# Reshaping a nanobody against human C14orf4

The starting design is a nanobody that sets its CDR3 loop against a strand and a helix of human protein C14orf4, while its framework and CDR2 cover a neighbouring loop.

Target sequence: GSSGSSGSPMANSGPLCCTICHERLEDTHFVQCPSVPSHKFCFPCSRESIKAQGATGEVYCPSGEKCPLVGSNVPWAFMQGEIATILSGPSSG

Starting nanobody: QVQLVESGGGLVQAGGSLRLSCAASGFTVSIAIMAWYRQAPGKEREWVAAIYSSGGETKYADSVKGRFTISRDNAKNTVYLQMNSLKPEDTAVYYCYVHFLRQYWGQGTQVTVSA

Structure prediction before any mutation:
């Protein structure tokens, strides 16, 4: 039996969740895409994306979309400082 | 907490120059994506320039290429937008922007270029 979940009026503006794994995001340990508000990524998923793209090259949005900076045609990419923060975050796992 | 404070806006004649400054706190500008955007009355906000990567790589919108230069001073934790050969079409509110894991915006500074 499926008791349908009651309609929640806060489904879109509620808690922060990772786009990839759907886990709740920590206040300071997640990545937000500058152009797509729904693109948010926890550090573990961000690490997997960095590994998949190759940390020695340009590392784009973990969504795989090469999302641009807001209002531009320039894809944003992780800066080395961001990569270092993500890799040395609360735990590598 | 991240804060961005723009300055350097004002009124200038066409052909003139201005330098905008964006003083940052709560993060280090050398490890973040910093950019300038602008919004003219009745128009959508437009990306102008960005500086990113530890090597200081820069990108510019076609409309400002060759006239505007983005730079940073890591010692002052400040990003600049040098605007030369200004035109009336450059009139807009200019916004400082940072992306370091998340995005942050300044309150904007008005630039008005008179004919």
């Amino acid at each position: 039996g499926s008791s349908g979940s009651s309609g929640s009026p806060m489904a879109n503006s509620g808690p922060l969740c990772c786009t990839i794994c759907h886990e709740r995001l920590e206040d300071t340990h997640f990545v937000q895409c500058p152009s797509v508000p729904s693109h948010k990524f926890c550090f573990p998923c961000s690490r997997e994306s960095i590994k998949a793209q190759g940390a020695t090259g340009e590392v784009y949005c973990p969504s795989g979309e090469k999302c641009p900076l807001v209002g531009s045609n320039v894809p944003w990419a992780f800066m080395q400082g961001e990569i270092a923060t993500i890799l040395s975050g609360p735990s590598s796992g | 907490q991240v804060q961005l404070v723009e300055s350097g806006g004002g009124l200038v004649q066409a052909g003139g120059s201005l330098r905008l400054s964006c003083a940052a706190s709560g993060f280090t500008v050398s490890i973040a994506i910093m950019a300038w955007y602008r919004q003219a009355p009745g128009k959508e906000r437009e990306w102008v320039a960005a500086i990113y990567s530890s090597g200081g790589e820069t990108k510019y919108a076609d409309s400002v290429k060759g006239r505007f230069t983005i730079s940073r001073d890591n010692a002052k934790n400040t990003v600049y937008l040098q605007m030369n050969s200004l035109k009336p079409e450059d009139t807009a509110v200019y916004y400082c922007y940072v992306h370091f894991l998340r995005q942050y915006w300044g309150q904007g500074t008005q630039v008005t270029v008179s004919a």

Numbering runs sequentially along each chain, without an antibody scheme. Binder residues His99 to Arg102 hydrogen-bond to target Phe30, Gln32 and Glu82, while binder Tyr37 and Trp47 rest on target Val70 and Val74, respectively. Every structure here is predicted, and every outcome is computed from the modelled interface rather than measured. Each trial alters the template, meaning the best design so far.

## Trial 1

Problem: In CDR1, Ile31 touches target Gly81, Ala32 grazes target Met79, and Ile33 lies against target Leu69, Trp76 and Met79. What does I31H/A32D/I33L do?

Solution: Predicted binding is about the same, and the template stays. His31 meets target Gln80, Asp32 and Phe100 settle on target Met79, and Leu33 keeps only target Trp76. Gains and losses may cancel.

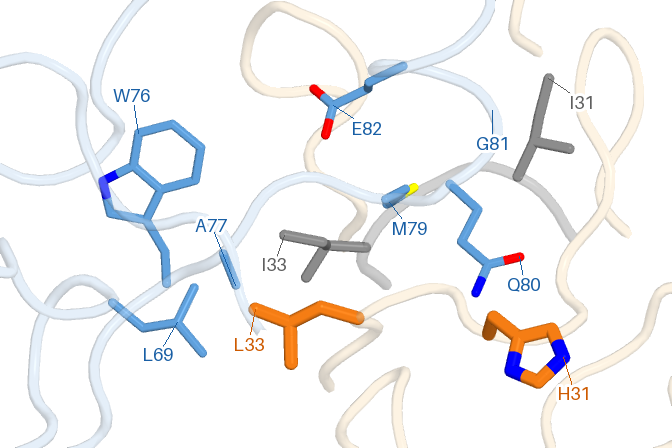
I33L and I31H, with old side chains gray and new ones orange, beside target Leu69, Trp76, Met79 and Gln80 in blue. Dashes in these pictures mark polar contacts in a single prediction; the text goes by what most predictions agree on, which may be fewer bonds.

## Trial 2

Problem: In CDR3, Phe100 contacts target Gly81 and Glu82. Leu101 leans on target Glu82 and Ile86, and its backbone hydrogen-bonds to target Gln32 and Glu82. How does F100E/L101R fare?

Solution: It is predicted to bind far more weakly, with no reliable placement. Glu100 may repel target Glu82, and Arg101 may bury a charge.

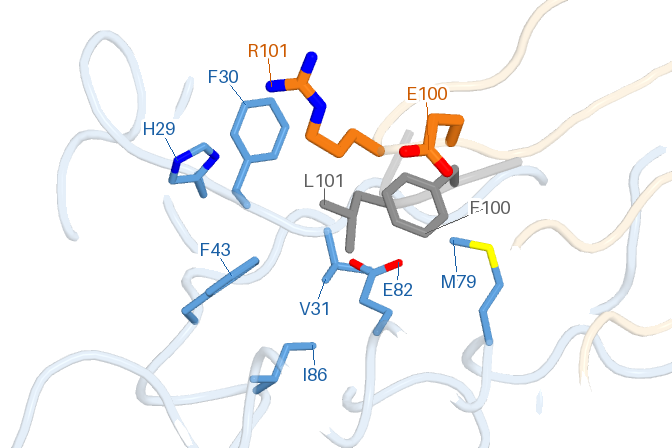
L101R and F100E near target Phe43, Glu82 and Ile86.

## Trial 3

Problem: Next to the binder's Leu101, Arg102 lies along target Thr28, Phe30 and Gln32, hydrogen-bonding to the Phe30 backbone. What follows from L101A/R102G?

Solution: The design underperforms badly in silico, and its position becomes uncertain. Trimming both side chains probably removes packing and loosens the loop.

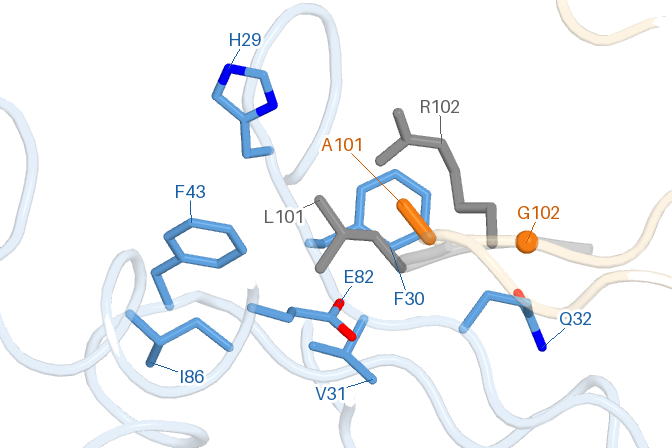
L101A and R102G beside target Phe30, Gln32 and Ile86.

## Trial 4

Problem: Binder Leu101 reaches target Ile86, whereas Gln103 only brushes target Pro34 and Val70. What about L101E/Q103N?

Solution: The modelled interface deteriorates sharply, leaving no trustworthy pose. A carboxylate beside the target's acidic Glu82 and nonpolar Ile86 is a plausible cause, though neither swap is tested alone.

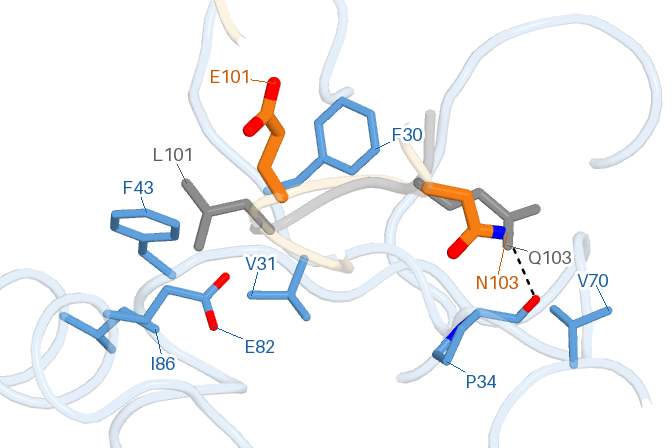
L101E and Q103N with target Pro34, Val70, Glu82 and Ile86.

## Trial 5

Problem: Binder Phe100 faces the target's helix at Glu82, and binder Arg102 its strand at Phe30. What happens with F100L/R102L?

Solution: Much weaker binding is predicted, and no clear pose emerges. Leucine cannot make arginine's side-chain hydrogen bonds, which may contribute.

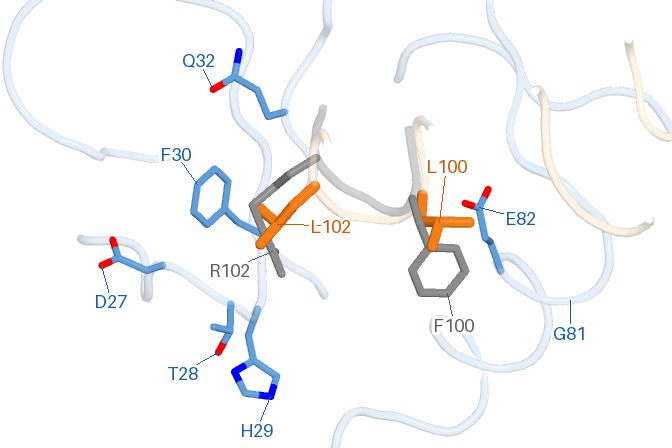
R102L and F100L near target Thr28, Phe30, Gln32 and Glu82.

## Trial 6

Problem: Binder His99 rests on target Pro34 and Trp76 and hydrogen-bonds to target Glu82 and the Gln32 backbone. Binder Ile31 and Ile33 touch target Gly81 and Trp76, respectively. Where does I31T/I33P/H99N lead?

Solution: It underperforms heavily in silico and cannot be placed with confidence. Proline may distort CDR1, while asparagine may cover the nonpolar patch poorly.

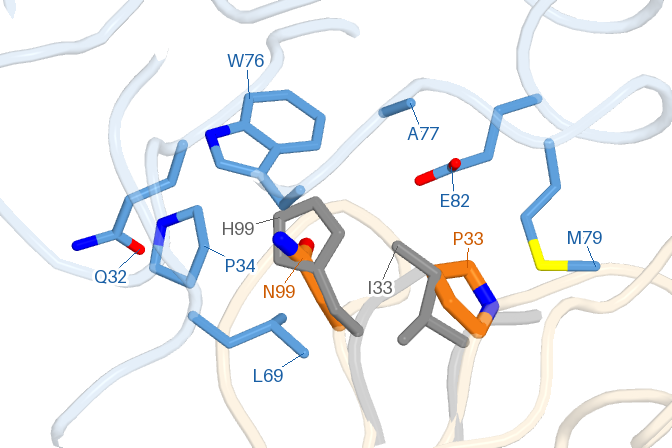
H99N and I33P, laid onto the earlier design's pose, near target Pro34, Leu69 and Trp76.

## Trial 7

Problem: Tyr52 in CDR2 covers target Val74 and Met79, and binder Leu101 meets target Ile86. What comes of Y52P/L101Q?

Solution: The variant is predicted to bind more weakly, in an uncertain orientation. Glutamine may be too polar for this site, or proline may disturb CDR2.

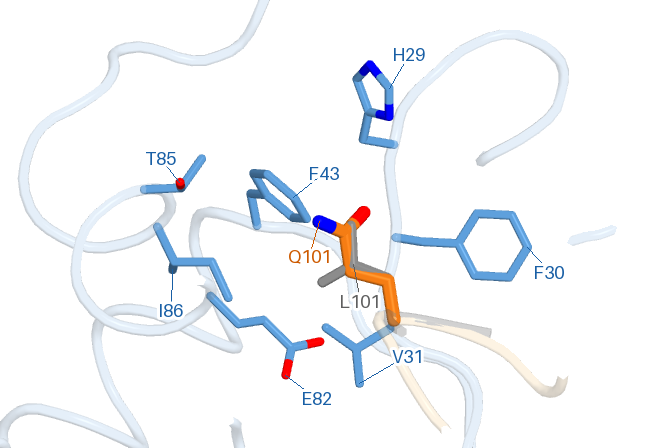
L101Q among target Phe43, Glu82 and Ile86.

## Trial 8

Problem: Binder Ile33 and Tyr52 share target Met79, while Phe100 leans on target Glu82. How does I33E/Y52E/F100H compare?

Solution: The modelled interface deteriorates greatly, with no dependable arrangement. Two acids facing a largely hydrophobic loop would probably be costly to strip of water.

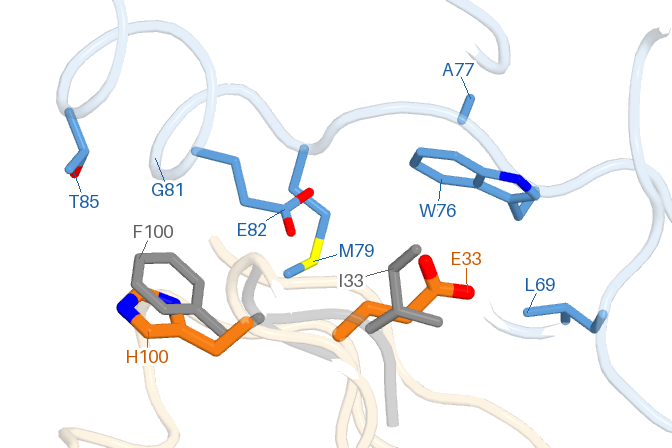
I33E and F100H beside target Leu69, Trp76, Met79 and Glu82.

## Trial 9

Problem: Binder Ile31 and Phe100 both touch target Gly81, and the latter also meets target Glu82. What does I31V/F100M bring?

Solution: It underperforms in silico. Val31 merely grazes target Met79, Met100 scarcely reaches target Glu82, and binder His99 loses its hydrogen bond to that glutamate. A looser fit against the helix may be responsible.

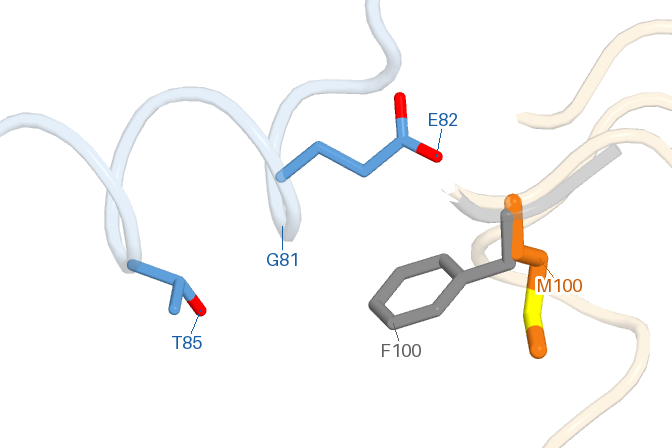
F100M near target Gly81, Glu82 and Thr85.

## Trial 10

Problem: Binder Ile31 sits on target Gly81, Ala32 skims target Met79, and Tyr52 spans target Val74 and Met79. What is the effect of I31D/A32G/Y52I?

Solution: This design is predicted to bind more tightly and becomes the template. Asp31 and Gly32 keep their predecessors' contacts, Ile52 retains only target Val74, and binder Phe100 leaves target Gly81. These contacts do not explain the gain.

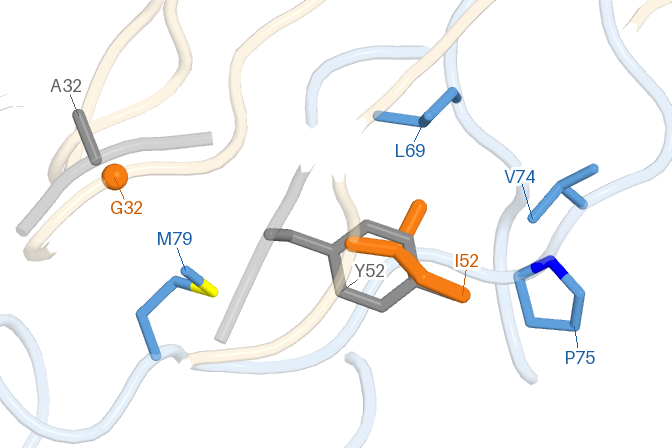
Y52I and A32G with target Leu69, Val74 and Met79.

## Trial 11

Problem: Ser53 in CDR2 brushes target Met79, and binder Phe100 still contacts target Glu82. What does S53R/F100S change?

Solution: Predicted binding holds roughly level, so the swaps are not kept. Arg53 forms a salt bridge with target Glu58 and touches target Gln80, while Ser100 hydrogen-bonds to target Glu82. CDR1 contacts also shift, with Ile33 leaving target Leu69 and Met79, perhaps offsetting the new bonds.

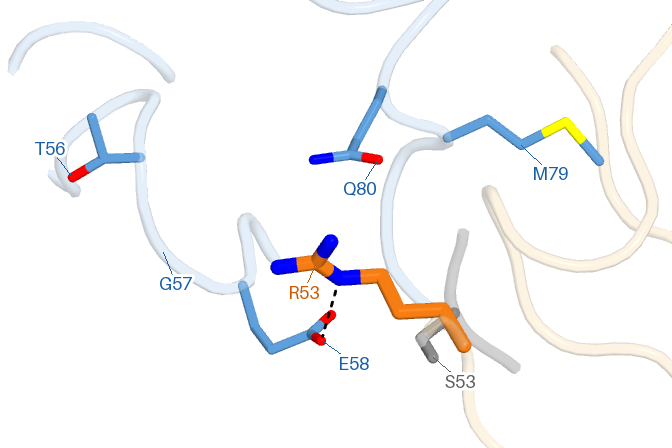
S53R near target Glu58, Met79 and Gln80.

## Trial 12

Problem: Binder Ile33 contacts target Leu69, Trp76 and Met79. Binder His99 covers target Pro34 and Trp76 and bonds to target Gln32 and Glu82. How does I33T/H99L turn out?

Solution: The modelled interface improves, and both swaps enter the template. Thr33 keeps only target Leu69, and Leu99 covers the same patch as histidine without the hydrogen bonds. Binder Gln103 and Trp105 gain packing on target Pro34 and Val70, respectively. Leucine may suit the nonpolar patch better, though either swap could contribute.

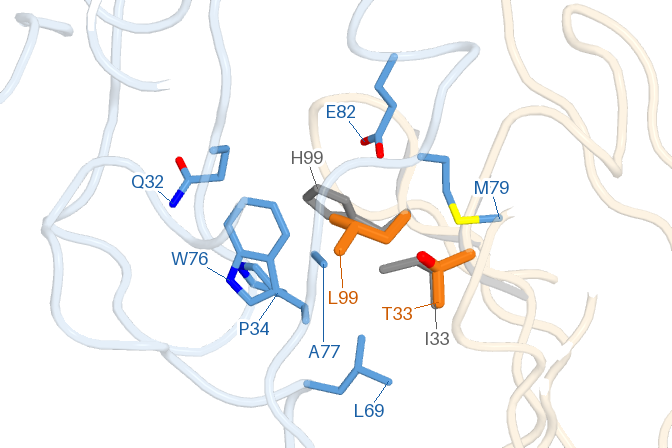
H99L and I33T beside target Pro34, Leu69 and Trp76.

## Trial 13

Problem: Binder Thr28, in CDR1, has no consistent partner, while Leu101 now nestles among target Phe43, Glu82 and Ile86. What results from T28A/L101Y?

Solution: It outperforms the template in silico and replaces it. Tyr101 keeps the same neighbours and backbone hydrogen bonds, Ala28 finds no lasting contact, and binder Asp31 leaves target Gly81. The larger ring may fill the site better, but its effect is not isolated.

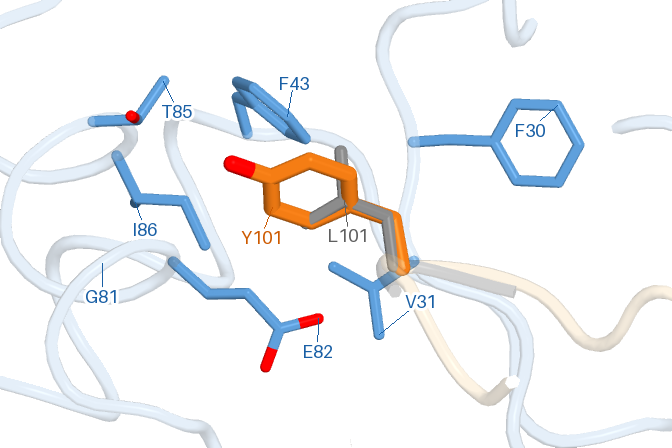
L101Y among target Phe43, Glu82 and Ile86.

## Trial 14

Problem: Binder Gly32 lightly touches target Met79, and Tyr101 sits against target Phe43, Glu82 and Ile86. What do you expect of G32D/Y101F?

Solution: It is predicted to bind far more weakly, without a credible pose. The lost hydroxyl may matter. Alternatively, binder Asp32, tolerated in trial 1, may suit the altered CDR1 poorly now that Asp31 is its neighbour.

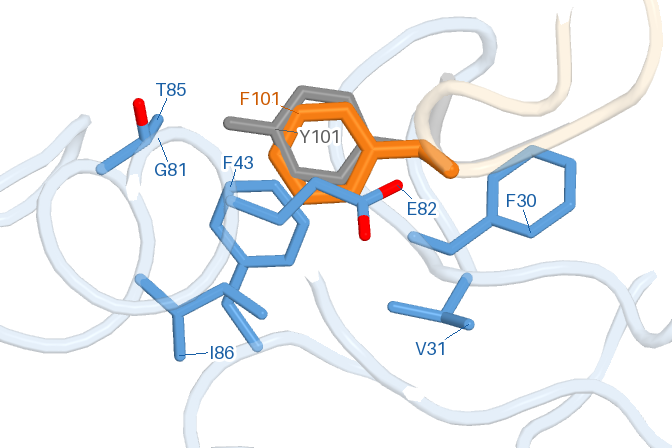
Y101F beside target Phe43, Glu82 and Ile86.

## Trial 15

Problem: In CDR3, Tyr97 rests on target Val70 and Leu99 on target Pro34 and Trp76. How does Y97N/L99E perform?

Solution: The modelled interface deteriorates severely. Asn97 has no stable contact, Glu99 keeps only target Pro34, and binder Thr33, Trp47 and Arg102 each lose some packing. Polar replacements probably leave this hydrophobic surface poorly covered.

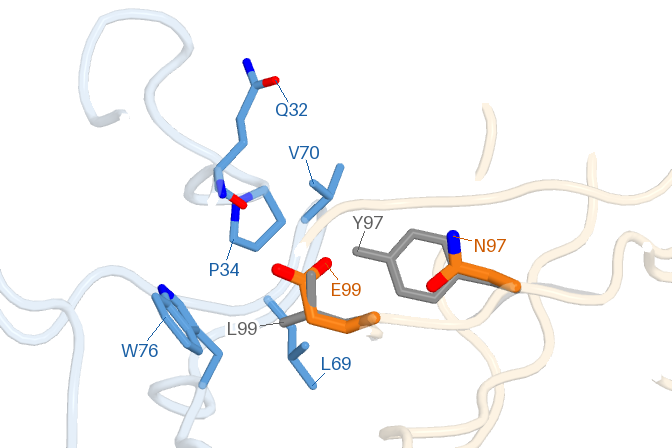
L99E and Y97N near target Pro34, Val70 and Trp76.

## Trial 16

Problem: Binder Gly32 skims target Met79, and Leu99 covers target Pro34 and Trp76. What if G32A/L99H restores the starting residues?

Solution: Predicted binding is weaker. Ala32 still only grazes target Met79, while His99 keeps the packing and regains its bond to the target's Gln32 backbone. Together with trial 12, this hints that burying histidine costs more than its bonding repays, though a second swap accompanies it both times.

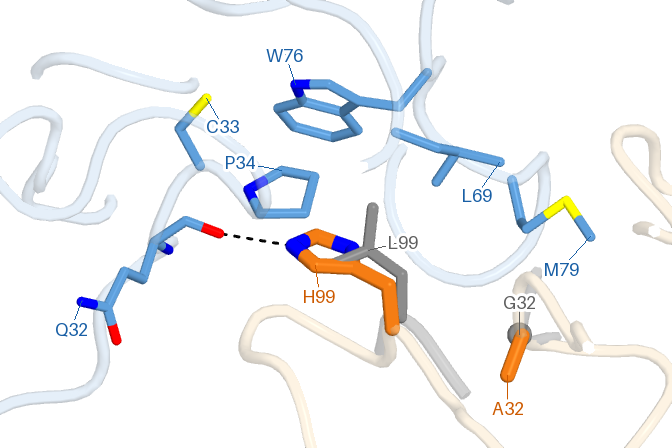
L99H and G32A with target Gln32, Pro34, Trp76 and Met79.

## Trial 17

Problem: Ser30 in CDR1 just reaches target Met79, and binder Leu99 lies on target Pro34 and Trp76. What does S30R/L99S do?

Solution: It underperforms by a wide margin in silico. Arg30 remains peripheral, and Ser99 loses target Trp76 and only brushes target Pro34 and Glu82, although binder Ile52 gains packing on target Val74. Serine is probably too small and polar here.

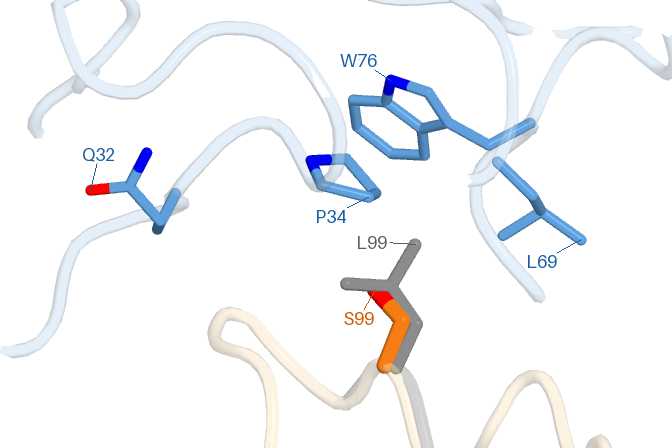
L99S near target Gln32, Pro34 and Trp76.

## What the target wants

The best design comes from trial 13 and carries T28A/I31D/A32G/I33T/Y52I/H99L/L101Y. It is predicted to bind far more tightly than the start, with a confidently modelled interface.

Final nanobody: QVQLVESGGGLVQAGGSLRLSCAASGFAVSDGTMAWYRQAPGKEREWVAAIISSGGETKYADSVKGRFTISRDNAKNTVYLQMNSLKPEDTAVYYCYVLFYRQYWGQGTQVTVSA

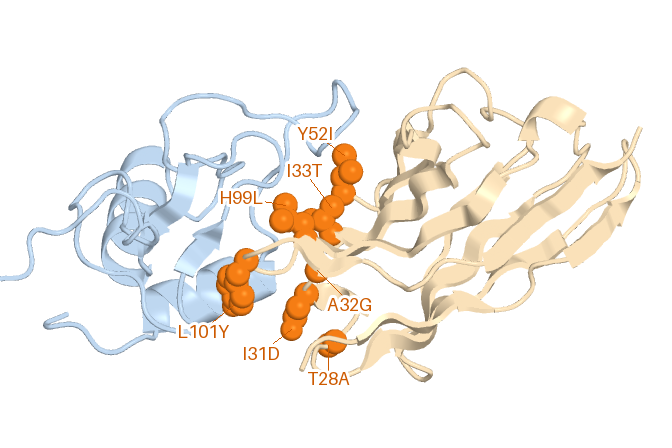
The final complex, with the target pale blue, the binder pale orange and side chains that differ from the start as orange spheres.

The predictions favor an interface centred on CDR3. Binder position 99 does best with hydrophobic leucine over target Pro34 and Trp76. Position 101 suits a bulky, uncharged side chain, tyrosine in the best design, against target Phe43 and Ile86, with its backbone bonded to target Gln32 and Glu82. Binder Arg102 seems worth keeping for its bonds to the backbone of target Thr28 and Phe30. Position 100 retains phenylalanine, although serine is tolerated alongside S53R.

Around this core, binder Tyr37 and Tyr97 cover target Val70, Trp47 and Lys59 meet target Val74, and Ser54 bonds to the backbone of target Gln80. CDR1 accepts some polar residues, including Asp31 and Thr33.

The predictions disfavor designs with charged or very small residues at binder positions 99 and 101, or with proline or glutamate at 33 and 52, and extra hydrogen bonds do not reliably help. Because every trial combines swaps, these preferences remain inferences about individual positions.